Nanobody variants against a Pseudomonadota alpha/beta hydrolase

The target is an alpha/beta hydrolase from Pseudomonadota, or possibly one domain of it.

Target sequence: MPNSVGHHWLLLRGLCRETAHWGSFPDLLQLSYPEATISSIDLPGTGRYYQGQSPDSIEAITAEVRGQALAAGLLAQPVTVLALSMGAMVAWEWLQRHPQEIAAAALVNTSFAGLSPFYRRMRWQSYRQFLGLLLERDLYKRELAIIKLVSNREDHYLETAKAWTAIQQIRPISLSNCLNQLKAAAQYVPVNRKPEAGLLILNGRGDRLVAPVCSEAIHHKWQIDISKHTWAGHDLCLDDGAWVANRLKHWTNQLSF

Starting nanobody (VHH) sequence: EVQLVESGGRLVRTGGSLRLSCAASGFISSIHIMGWFRQAPGKEREVVAAILWDGNTTWHADFVKGRFTISRDNAKNTVYLQMNSLKPEDTAVYYCAAGGGNRGIGKPSNWDYWGQGTQVTVSS

The site runs from a helical face of the target (Ser24, Asp27, Leu28, Gln30, Leu31) through a loop (Pro34, Glu35, Ala36) into a strand (Thr37, Ile38). Numbering is sequential along each chain and follows no antibody scheme. All structures here, and all gains, losses and ties, are computed rather than measured.

At the start, the binder covers the helix with His32 and Ile33 of CDR1 and Leu52, Thr57 and Trp59 of CDR2. Its CDR3 follows the loop and strand, making backbone hydrogen bonds through Asn102, Gly104 and Ile105. Each candidate is built on the running best and compared with it.

1. The candidate has arginine in place of His32, a CDR1 residue that lies against target Asp27 and hydrogen-bonds to it. Predicted affinity decreases sharply, and the starting design remains the running best. No reliable bound arrangement emerges. Arginine beside an aspartate looks attractive on charge alone, but here the long, flexible side chain may be unable to make up for the histidine's hydrogen bond.

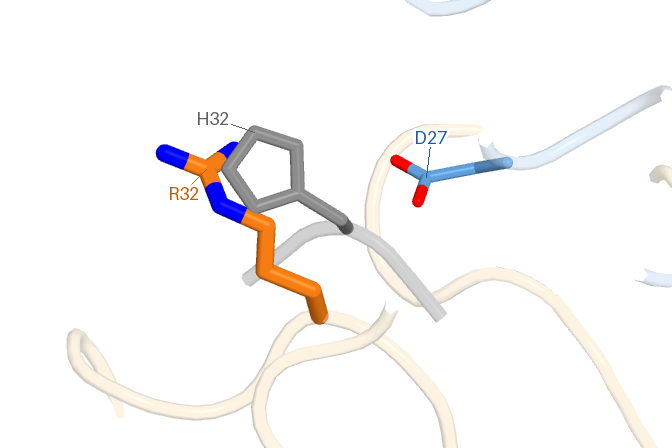
Arginine (orange) in place of binder His32 (gray), with target Asp27 in blue. Each close-up shows one of several predicted models, with close polar atoms joined by dashes; the text follows the consensus of the predictions, so the two can differ.

2. Glycine goes in place of Asn102 in CDR3, where the asparagine makes a backbone hydrogen bond to target Gln30 and pairs with the main chain of target Ile38. The candidate is a far better predicted binder and becomes the running best. Gly102 keeps both bonds, so the contacts do not explain the gain. Glycine may let the loop adopt this backbone shape with less strain.

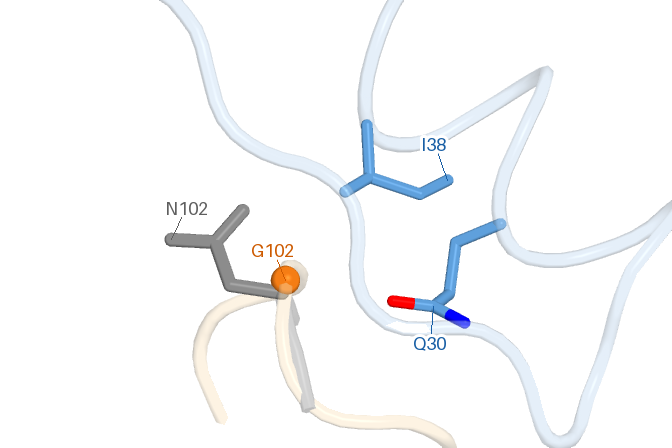
Glycine in place of binder Asn102, with target Gln30 and Ile38.

3. Two swaps come together: arginine in place of His32 in CDR1 and serine in place of Arg103 in CDR3. In the running best, His32 hydrogen-bonds to target Asp27, and Arg103 has a backbone hydrogen bond to target Gln30. This candidate is predicted to bind more tightly, and both swaps are carried forward. Arg32 rests against Asp27 without the hydrogen bond, while Ser103 only grazes target Gln30, Ala36 and Thr37. Neither swap can be credited alone. The contrast with candidate 1 suggests that the effect of Arg32 depends on CDR3, which now carries Gly102 and Ser103.

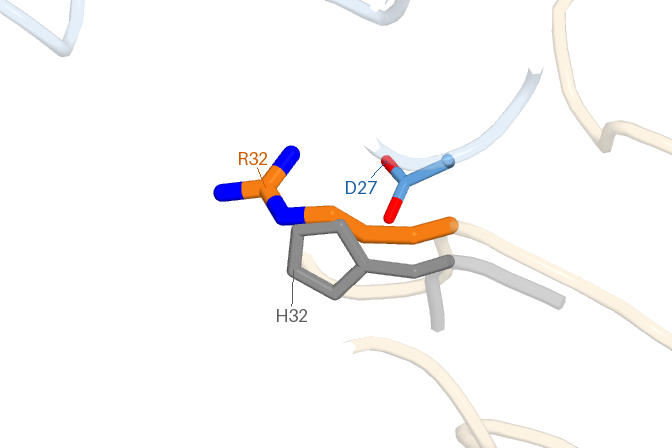
Arginine in place of binder His32, with target Asp27.

4. The swap is leucine in place of Trp59, whose ring extends from CDR2 over target Leu31 and Pro34. The result is a much poorer predicted binder, and Trp59 stays. The complex cannot be modelled with confidence. Leucine is also hydrophobic, but probably lacks the breadth to cover both the helix and the adjoining proline.

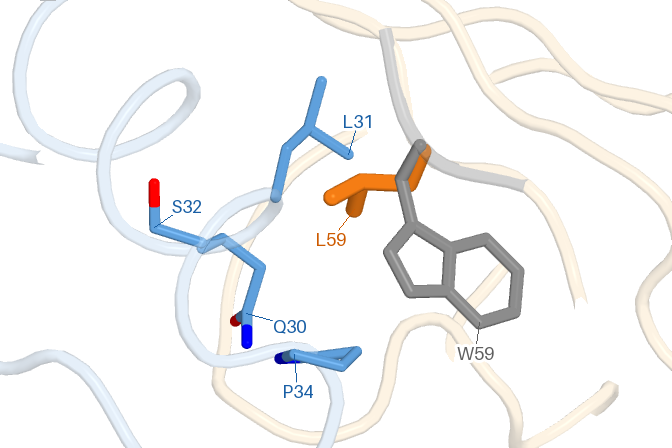
Leucine in place of binder Trp59, with target Gln30, Leu31, Ser32 and Pro34.

5. This candidate carries glutamine in place of Ala50, a CDR2 residue in marginal contact with target Leu31. It is predicted to bind far more weakly and is set aside. Its position on the target is uncertain, so new contacts cannot be read. A longer, polar side chain may crowd the hydrophobic residues gathered around Leu31.

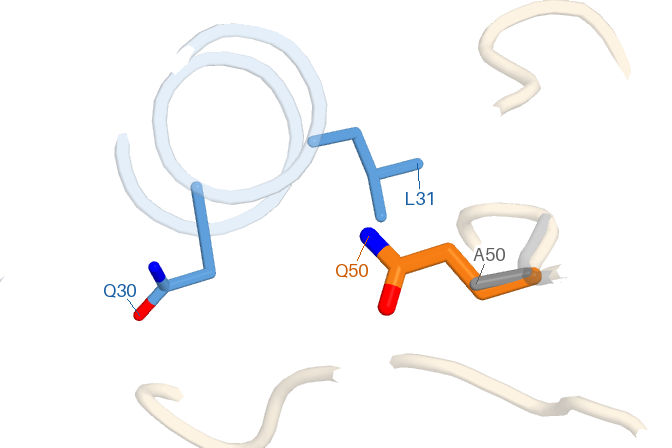
Glutamine in place of binder Ala50, with target Gln30 and Leu31.

6. CDR1 takes valine in place of Ile33, which sits against target Asp27 and Leu31. There is a large decrease in predicted affinity, so the running best keeps isoleucine. The model gives no dependable binding geometry. Valine is just one carbon smaller, which suggests that the full reach of isoleucine is needed to fill the space against the helix.

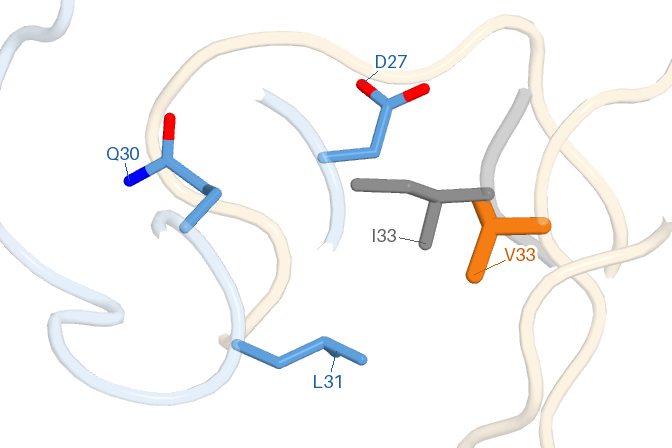
Valine in place of binder Ile33, with target Asp27, Gln30 and Leu31.

7. Asparagine goes in place of Gly100, a CDR3 residue that scarcely reaches target Gln30. The candidate is a far poorer predicted binder and is dropped. It has no well-defined placement on the target, and losing so faint a contact would hardly explain the outcome. The loop may need glycine's small size or backbone freedom here.

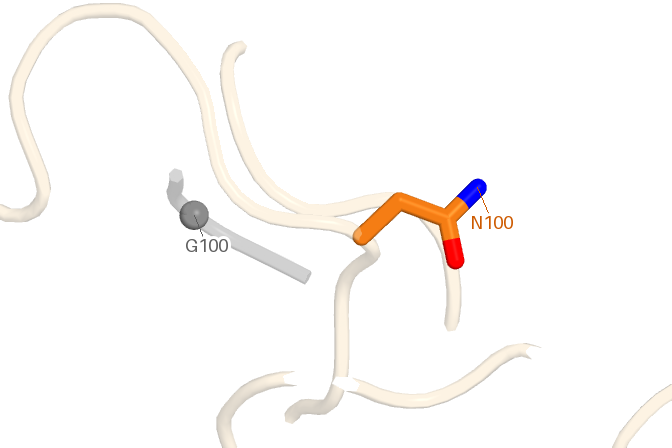
Asparagine in place of binder Gly100, with no target residue near enough to draw.

8. The swap is serine in place of Gly101 in CDR3, which lightly brushes target Asp27 and Gln30. Predicted affinity is essentially unchanged, and the running best retains glycine. Ser101 does gain a hydrogen bond to Asp27. That bond may only repay the cost of taking the two polar groups away from water.

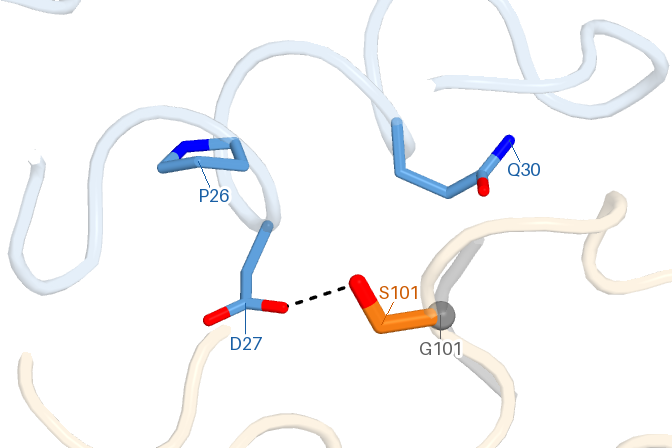
Serine in place of binder Gly101, with target Pro26, Asp27 and Gln30.

9. Here CDR3 has histidine in place of Gly100, the residue at the fringe of target Gln30. Predicted affinity decreases steeply, and the swap is not kept. No trustworthy interface is available to inspect. Histidine and asparagine differ in shape yet fare alike, which points to the loss of glycine as the likely problem.

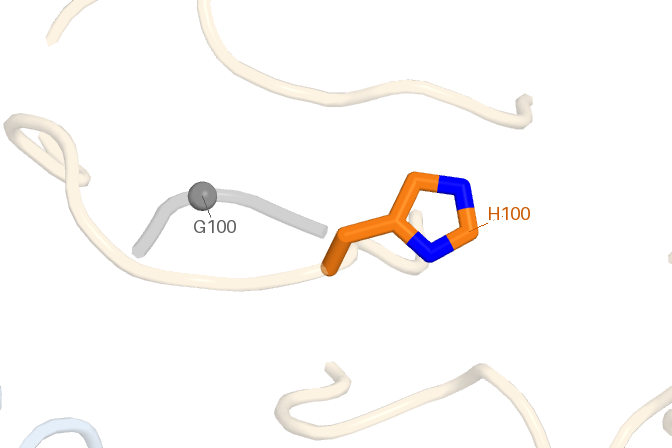
Histidine in place of binder Gly100, with no target residue within drawing distance.

10. The candidate puts leucine in place of Arg32, the CDR1 side chain lying along target Asp27. It is predicted to bind much more weakly, so Arg32 remains. The modelled binder finds no convincing position. Leucine offers a carboxylate neither a positive charge nor a hydrogen bond donor, and probably suits this acidic spot less than arginine or histidine can.

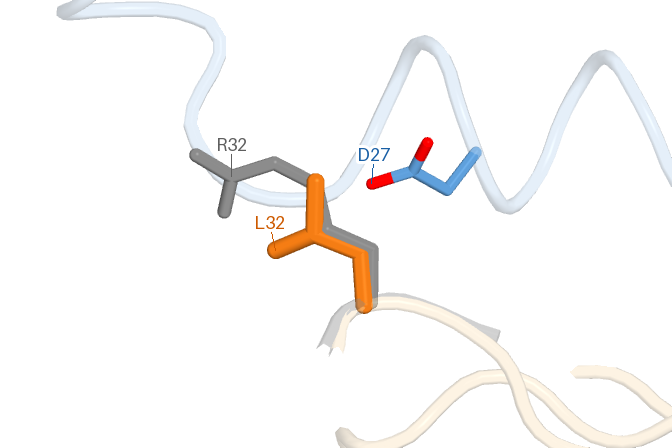
Leucine in place of binder Arg32, with target Asp27.

11. This candidate combines isoleucine in place of Leu52 in CDR2 with alanine in place of Gly102 in CDR3. Leu52 contacts target Asp27 and Leu28, while Gly102 makes backbone hydrogen bonds to target Gln30 and Ile38. The pair gives a much poorer predicted binder, and neither swap is carried forward. The bound structure is too uncertain to interpret. Branching nearer the backbone could spoil the fit at position 52, or a methyl group could strain the loop at 102, but the effects cannot be separated.

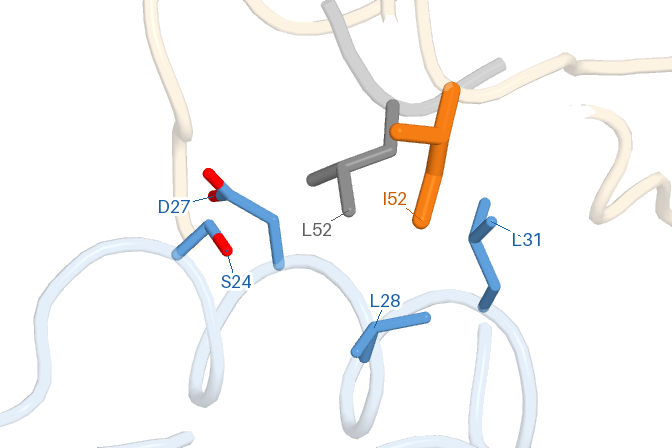
Isoleucine in place of binder Leu52, with target Ser24, Asp27, Leu28 and Leu31.

12. Isoleucine goes in place of Gly101, which has only glancing contact with target Asp27 and Gln30. The candidate is predicted to bind about as tightly as the running best, which stays as it is. Ile101 settles against Gln30 with no evident benefit. Since both serine and isoleucine are tolerated, this CDR3 position appears to have spare room but little influence.

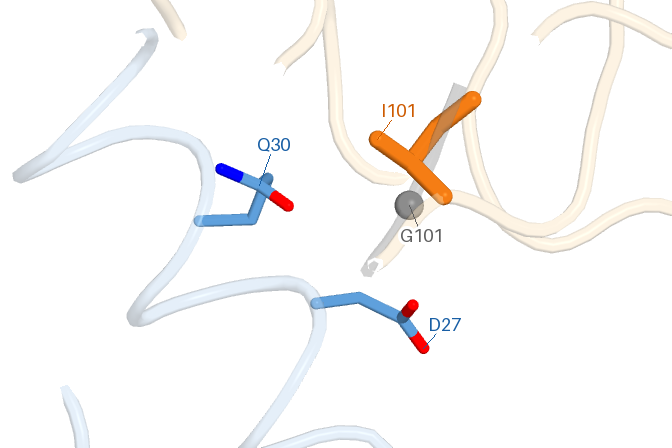
Isoleucine in place of binder Gly101, with target Asp27 and Gln30.

13. The swap is tyrosine in place of Ala50, the CDR2 residue just within reach of target Leu31. Predicted affinity decreases greatly, and alanine is retained. The modelling does not settle on a credible complex. An aromatic ring does no better than glutamine's flexible amide, so limited space is the likeliest shared cause.

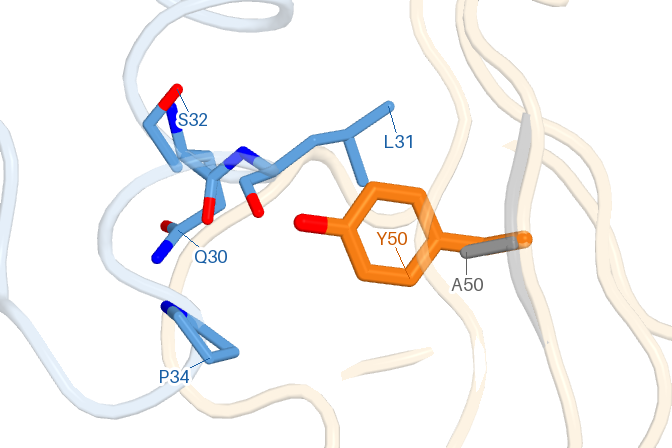
Tyrosine in place of binder Ala50, with target Gln30, Leu31, Ser32 and Pro34.

14. CDR3 receives methionine in place of Gly100 and lysine in place of Gly102. The first glycine skims target Gln30, and the second has backbone hydrogen bonds to target Gln30 and Ile38. The candidate is predicted to bind far more weakly, and both glycines stay. No new contacts can be assigned reliably. Given the other swaps at position 100, methionine alone could account for the loss, so the effect of lysine remains unknown.

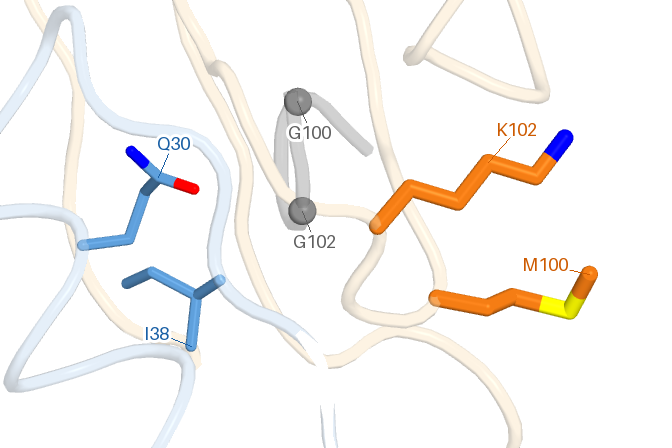
Methionine in place of binder Gly100 and lysine in place of binder Gly102, with target Gln30 and Ile38.

15. This candidate has leucine in place of Gly106, a CDR3 residue that only just meets target Pro34. Predicted affinity increases, making it the running best. Leu106 lies against target Pro34 and Glu35, while binder Gly102 loses its backbone hydrogen bond to target Gln30. The added cover over the proline ring and its neighbour probably outweighs that loss.

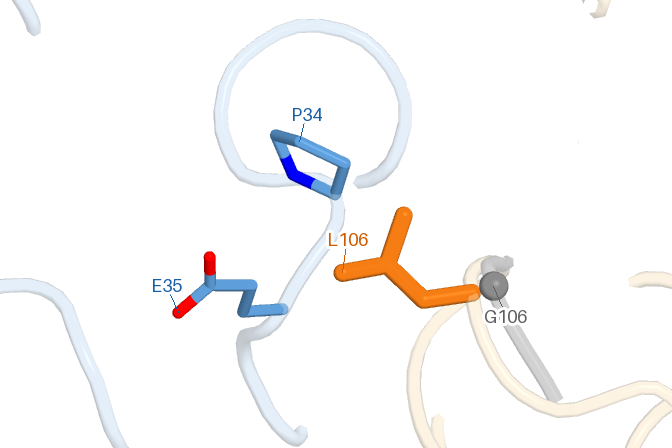
Leucine in place of binder Gly106, with target Pro34 and Glu35.

16. CDR2 takes alanine in place of Thr58, which makes minimal contact with target Leu31. Predicted affinity holds about level, and the running best keeps threonine. Ala58 has similarly faint contact with Leu31, suggesting that this side chain contributes little even though both its neighbours sit in the interface.

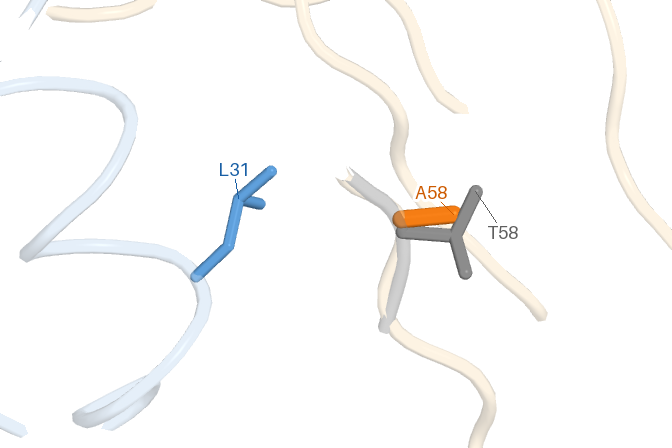
Alanine in place of binder Thr58, with target Leu31.

The best design overall is candidate 15, a far better predicted binder than the start, with a confidently modelled interface. It carries arginine in place of His32, glycine in place of Asn102, serine in place of Arg103 and leucine in place of Gly106.

Final sequence: EVQLVESGGRLVRTGGSLRLSCAASGFISSIRIMGWFRQAPGKEREVVAAILWDGNTTWHADFVKGRFTISRDNAKNTVYLQMNSLKPEDTAVYYCAAGGGGSGILKPSNWDYWGQGTQVTVSS

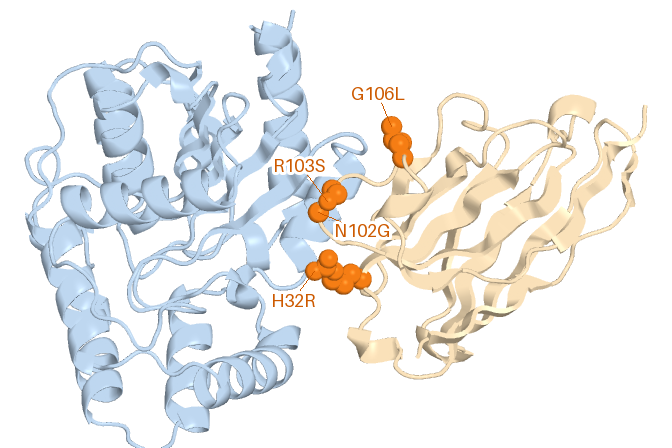
The whole final complex, with the target pale blue, the binder pale orange and side chains that differ from the start as orange spheres.

Against the target helix, the predictions favor a closely fitted, largely hydrophobic surface made of binder Ile33, Leu52, Thr57 and Trp59, centred on target Leu28 and Leu31. They prefer the full length of isoleucine at 33 and the broad ring at 59, while Leu52 and Thr57 are supported by their contacts and are never varied alone. Binder position 32 appears to need a polar partner for target Asp27. Arginine forms a salt bridge there in the final model, but is favored only in designs that also carry Gly102 and Ser103.

Along the target loop and strand, the predictions favor main-chain pairing: binder Gly102 with target Ile38, Gly104 with target Ala36, and Ile105 with target Pro34. Gly104 also makes a backbone hydrogen bond to target Gln30. Glycine is preferred at binder positions 100 and 102, and sizeable aliphatic side chains at 105 and 106 cover the target proline. Binder positions 58 and 101 accept the swaps tried, with no predicted gain. The changes the predictions disfavor are added bulk at binder Ala50, a side chain at Gly100, smaller residues at Ile33 or Trp59, and a purely hydrophobic residue at position 32.